Designing a minibinder for a bacterial DUF4406 domain-containing protein

Target sequence: MRLYLAGPMTGYPDYNYPAFFAAADALRHAGYTILNPADIGLHPTWTWADYMRVGLDTLTTHAEAVAVLPGWEASRGARLEVRLARRLGLRVHTVFTWHALTPLFIPRRFTWSASAASVARILDSQ

Starting binder: MSKKEIVKEFLFKLVDMLEKVGGKASEEDIDDALDAIMALNKDASEESIEKLSNYLEESYDNFKKP

Every structure here, and every gain, loss or tie in binding, is a computational estimate rather than a measurement.

1. Are alanine in place of Val15 and aspartate in place of Glu27 in the binder a good idea for binding? A good idea: predicted affinity rises. In the binder's first helix, Val15 rests against the target's Trp48, Ala49, Met52 and Leu56, which alanine only grazes. In the second helix, Asp27 keeps the salt bridges to target Arg79 and Arg83. Binder Phe12 gains contact with target Leu56 and Asp57, so the smaller side chains may let the helices settle differently, though neither replacement can be credited alone. This design becomes the parent, the one on which further replacements are made.

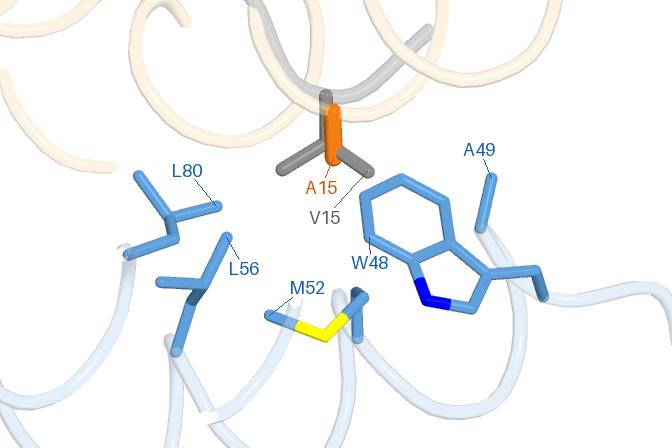
Alanine in place of binder Val15 near target Trp48, Ala49, Met52 and Leu56, with the old side chain gray, the new one orange and target residues blue. Throughout, dashed lines are the polar contacts of just the one model drawn; the text follows the consensus of the predictions, so the two can differ.

2. Are methionine in place of Leu11 and arginine in place of Phe12 likely to hurt the interaction? Yes, the prediction is much worse. In the parent, these first-helix residues lie against the target, Leu11 on Leu84 and Phe12 on Arg53, Leu56 and Asp57. The new design has no reliable placement, so its contacts cannot be read. Trading an aromatic ring for a positive charge beside target Arg53 is a plausible cause, but methionine may also contribute. The parent stays.

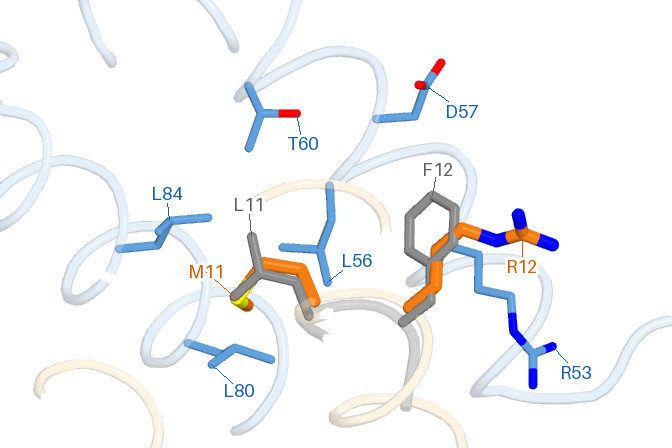
Methionine and arginine in place of binder Leu11 and Phe12, with target Arg53, Leu56, Asp57 and Leu84.

3. Is binding impaired by tyrosine in place of Glu19 and alanine in place of Gly22? Yes, it is predicted to be impaired. Binder Glu19 hydrogen-bonds to target Thr47 and lies against Trp48 and Ala49; tyrosine touches all three but loses the bond. In the binder's loop, the backbone bond from Gly22 to target Arg76 gives way to a faint contact from alanine. Either lost bond could account for the decline, and both replacements are dropped.

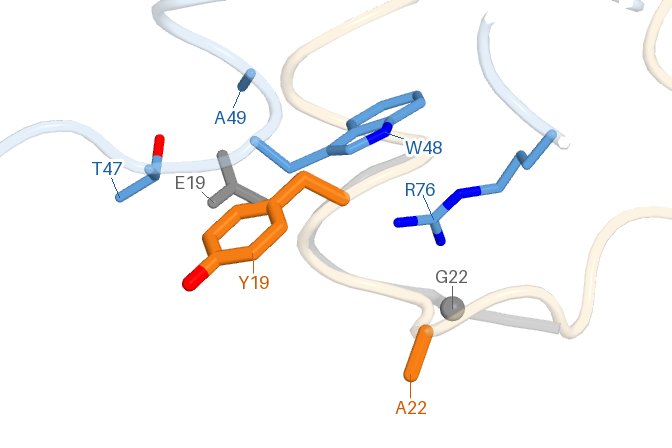
Tyrosine and alanine in place of binder Glu19 and Gly22, with target Thr47, Trp48, Ala49 and Arg76.

4. Do tryptophan in place of Leu11 and methionine in place of Glu19 give the target a stronger partner than the parent? No, a far weaker one is predicted. No dependable bound arrangement emerges. Tryptophan may be too bulky for the spot where binder Leu11 meets target Leu84, and methionine cannot reproduce glutamate's hydrogen bond to target Thr47. Neither is kept.

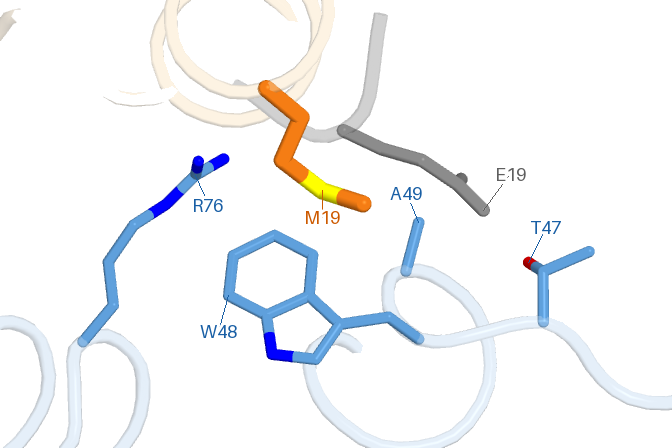
Methionine in place of binder Glu19, overlaid on the parent's pose near target Thr47, Trp48 and Ala49.

5. With alanine in place of Glu19 and isoleucine in place of Met38, would the binder hold on more firmly? No, much less firmly in the model. Ala19 retains contact with target Trp48 but loses Ala49 and the bond to Thr47. In the second helix, Ile38 touches target Leu84, whereas methionine reaches Arg87. Binder Gly22 also loses its bond to target Arg76. Every substitute for Glu19 so far accompanies a decline, suggesting that its polar tip matters, although none is tested alone. The parent is unchanged.

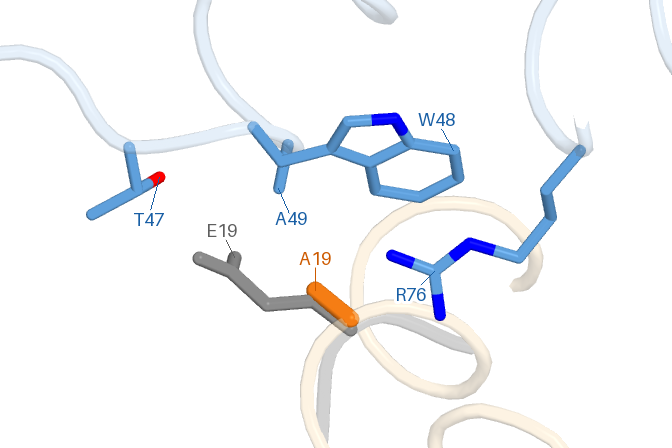
Alanine in place of binder Glu19, with target Thr47, Trp48, Ala49 and Arg76.

6. Do leucine in place of Lys8 and glutamine in place of Glu57 impair this binder's hold? No, they improve predicted binding. Leu8, in the first helix, gives up lysine's salt bridge to target Asp57 but nestles against Leu56, Asp57 and Thr60. Binder Lys4 and Val7 also gain contact with target Trp112, and Lys3 with Ala116. Broader nonpolar contact may compensate for the lost charge pair. Binder position 57, in the third helix, has no lasting target contact either way, but an indirect contribution remains possible. Both replacements enter the new parent.

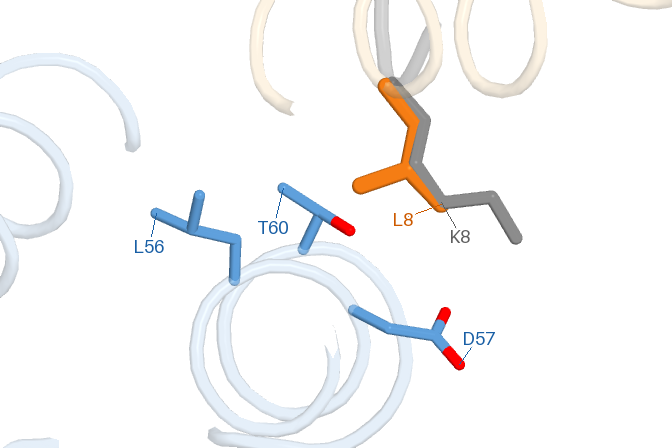
Leucine in place of binder Lys8 beside target Leu56, Asp57 and Thr60, with the old binder overlaid on the new pose.

7. Alanine in place of Leu11 with tyrosine in place of Asp27: good or bad for binding? Bad; predicted binding drops sharply. The model cannot settle on a position for the binder. Alanine probably falls short of target Leu84, while tyrosine lacks the charge with which binder Asp27 pairs with target Arg79 and Arg83. The two effects cannot be separated, and the parent stands.

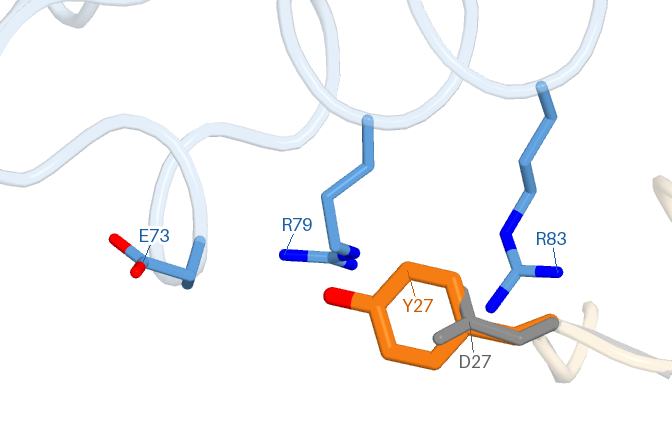
Tyrosine in place of binder Asp27, overlaid on the parent's pose near target Glu73, Arg79 and Arg83.

8. Would aspartate in place of Phe12 and serine in place of Glu46 be likely to hurt the interaction? Yes, the expected loss is large. Binder Phe12 covers target Arg53 and Leu56, whereas aspartate touches only Arg53 and forms no salt bridge despite its charge. Position 46, in the binder's third helix, makes no persistent contact before or after. The missing ring is therefore the likelier cause, and the design is set aside.

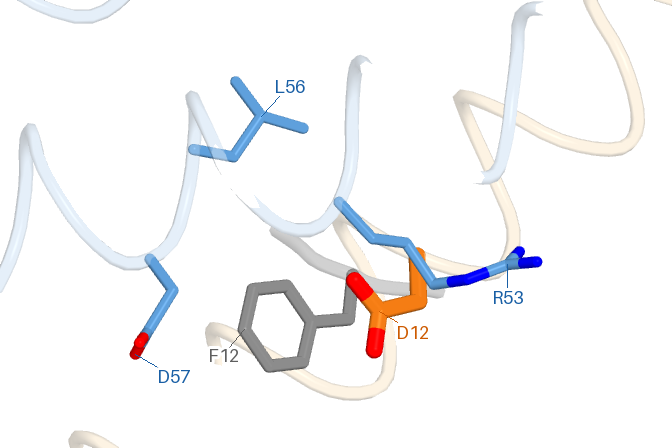
Aspartate in place of binder Phe12, with target Arg53, Leu56 and Asp57.

9. Is binding weakened by histidine in place of Leu11 and glutamate in place of Leu18? Yes, severely, according to the prediction. In the parent's first helix, Leu11 meets target Leu84, and Leu18 meets Trp48 and Leu80 while its backbone bonds to Arg76. The new design yields no trustworthy pose. Polar side chains are presumably costly to bury against these greasy surfaces, so the parent keeps its leucines.

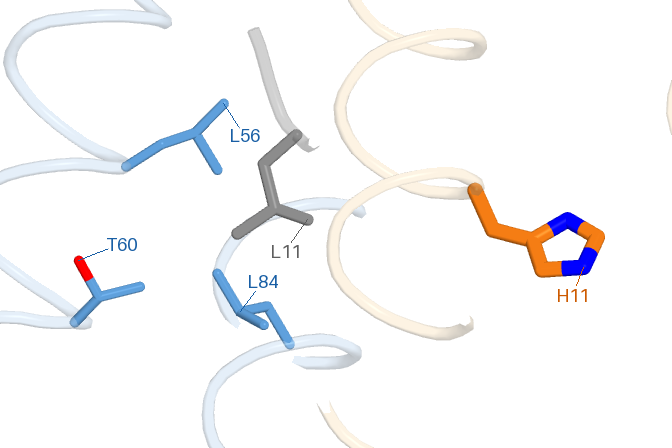
Histidine in place of binder Leu11, overlaid on the parent's pose near target Leu56, Thr60 and Leu84.

10. Do phenylalanine in place of Met1 and valine in place of Glu9 make a stronger partner for the target? No, a weaker one in the model. At the binder's tip, Met1 touches target Leu123, a contact phenylalanine does not sustain. Binder Asn41 also loses target Trp112. Position 9 has no regular target contact, though valine suits a helix less well than glutamate and might act through the binder's fold. Neither replacement carries forward.

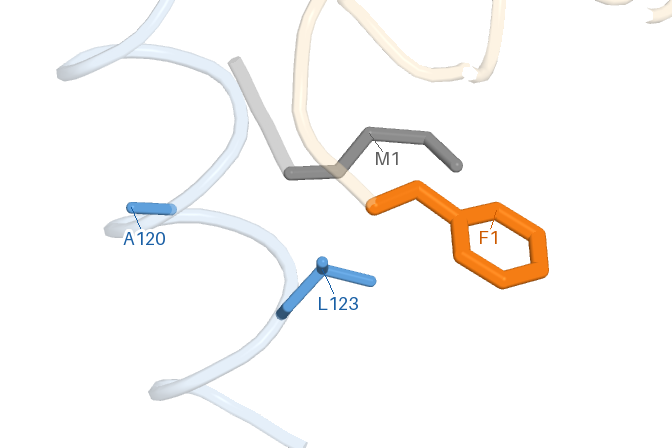
Phenylalanine in place of binder Met1, with target Ala120 and Leu123.

11. If the binder had leucine in place of Met1 and leucine in place of Asp31, would it grip more firmly? No, its predicted grip is far looser. Asp31, in the binder's second helix, forms salt bridges with target Arg83 and Arg87; leucine merely leans on Arg83. Leu1 loses target Leu123, and the binder shifts, giving up contacts with target Trp112 and Ala116. Design 10 also loses Leu123 but suffers less, which points to the missing salt bridges as the likely extra cost. The parent remains.

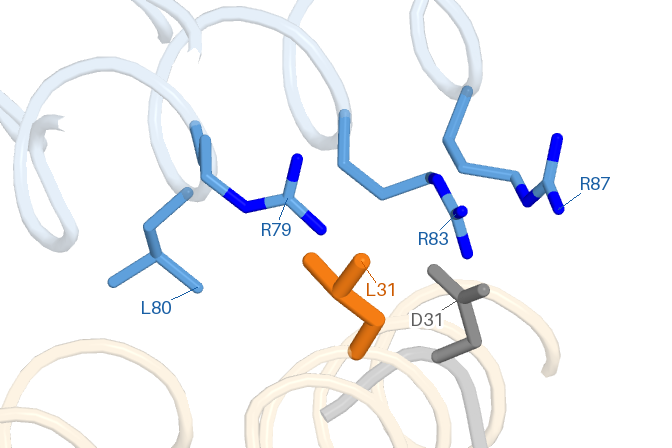
Leucine in place of binder Asp31, with target Arg79, Leu80, Arg83 and Arg87.

12. Do tyrosine in place of Ile6 and asparagine in place of Asp35 impair binding? No; predicted binding is left about intact. In the second helix, Asn35 turns the salt bridge to target Arg87 into a hydrogen bond, perhaps enough while binder Asp31 supplies a charge nearby. Tyr6, in the first helix, loses isoleucine's contact with target Leu123. Contacts with target Trp112 and Ala116 also disappear, suggesting that they are dispensable. With no clear gain, the parent is retained.

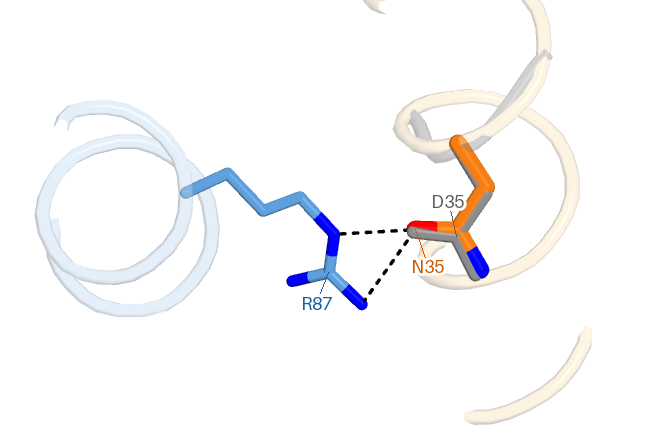
Asparagine in place of binder Asp35, beside target Arg87.

13. Are glutamate in place of Lys4 and methionine in place of Phe12 a good idea? A bad idea; computed affinity falls steeply. Glu4, early in the first helix, loses lysine's contact with target Trp112. Met12 keeps target Arg53 but loses Leu56, just as aspartate does in design 8. Nonpolar character alone may not substitute for the broad ring, although the charge reversal at position 4 could share the blame. Both are discarded.

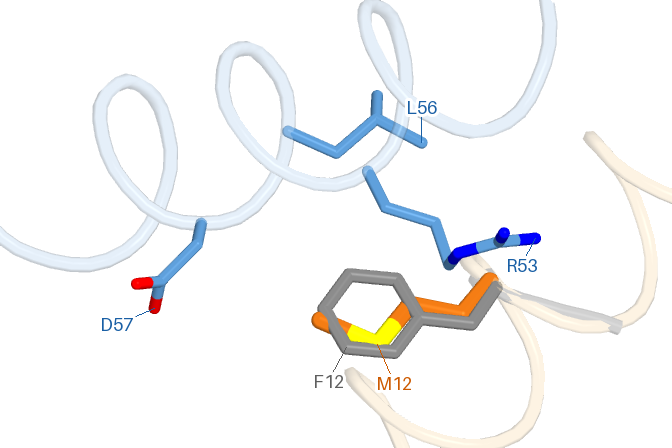
Methionine in place of binder Phe12, with target Arg53, Leu56 and Asp57.

14. Are threonine in place of Ile30 and methionine in place of Ala33 likely to harm the interaction? No, they are expected to help. Both lie in the binder's second helix. Ile30 brushes target Leu80 and Arg83, threonine brushes only Leu80, and position 33 makes no stable target contact either way. The binder shifts, bringing Asp27 against target Arg79 and letting go of Trp112 and Ala116. These contacts do not readily explain the gain. This design becomes the parent.

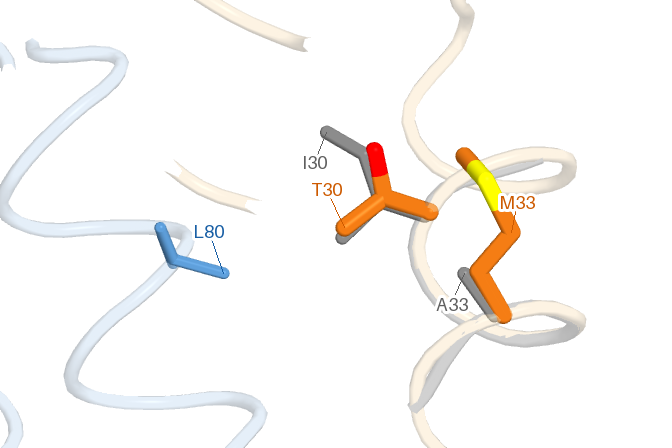
Threonine and methionine in place of binder Ile30 and Ala33 near target Leu80, with the old binder overlaid on the new pose.

15. Is binding impaired by aspartate in place of Lys20 and arginine in place of Asn41? No, it is roughly preserved in the prediction. Binder position 20 stays clear of the target. Arg41, in the second helix, adds a hydrogen bond to the backbone of target Arg87, where asparagine has no steady contact. Binder Met38 gains target Leu84 and Leu88, while Leu34 loses Leu80. These exchanges may simply cancel, and the parent stays.

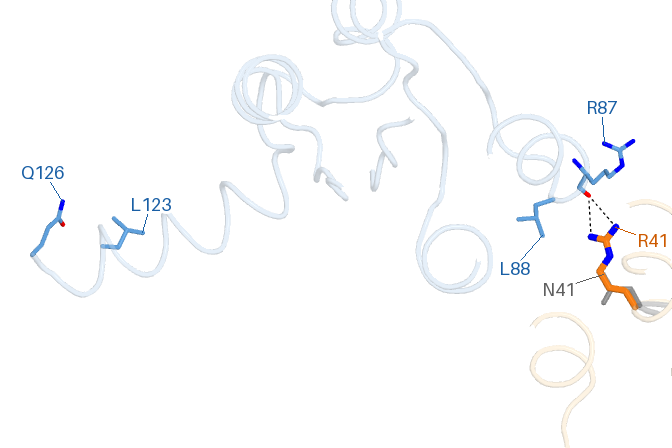
Arginine in place of binder Asn41, with target Arg87, Leu88, Leu123 and Gln126.

16. Do lysine in place of Leu8 and valine in place of Ala15 give the target a stronger partner? No, one predicted to be about equivalent. Both restore starting residues. Lys8 regains its salt bridge to target Asp57 but loses Thr60, and Val15 presses on target Ala49, Met52 and Leu56, which alanine only skims. Either both positions tolerate both choices or the effects offset, which cautions against crediting the earlier gains to Leu8 or Ala15 alone. The parent is kept.

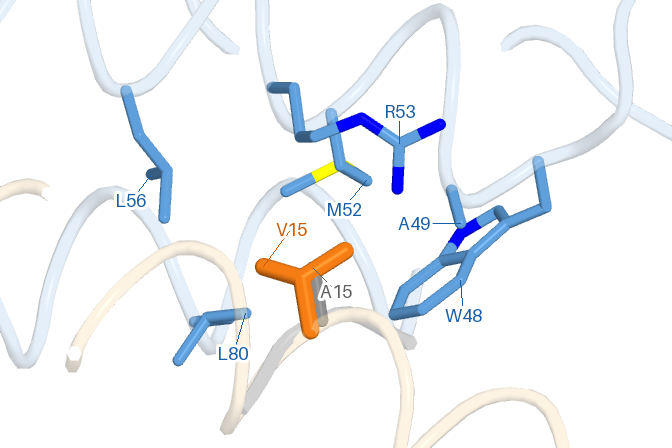
Valine in place of binder Ala15, with target Trp48, Ala49, Met52 and Leu56.

The best overall is design 14, predicted to bind far better than the starting binder, with a confidently modelled interface. It carries Leu8, Ala15, Asp27, Thr30, Met33 and Gln57.

Final binder: MSKKEIVLEFLFKLADMLEKVGGKASDEDTDDMLDAIMALNKDASEESIEKLSNYLQESYDNFKKP

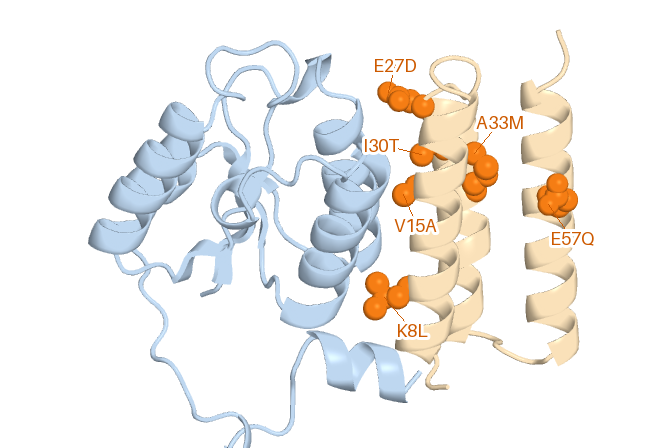
The whole final complex, with the target pale blue, the binder pale orange and side chains that differ from the start as orange spheres.

What does this target want from a binder? The predictions favor a largely nonpolar first helix, with Leu11 against target Leu84, Phe12 across Arg53 and Asp57, and Leu18 against Trp48 and Leu80. Alongside these, binder Asp16 pairs with target Arg53, and Glu19 hydrogen-bonds to Thr47 and the backbone of Trp48 and Ala49. On the second helix they favor acidic side chains at 27 and 31, facing target Arg79, Arg83 and Arg87, with binder Leu34 and Met38 packed nearby.

There appears to be latitude for leucine or lysine at binder position 8, alanine or valine at 15, and aspartate or asparagine at 35, while contact with target Trp112 seems optional. Since the replacements come in pairs, single-position lessons remain inferences. Still, the predictions weigh against changing the size or polarity of Leu11, removing the ring of Phe12, putting a charge at 18, replacing Glu19 with a side chain that loses its hydrogen bonds, or stripping the negative charge from 27 or 31.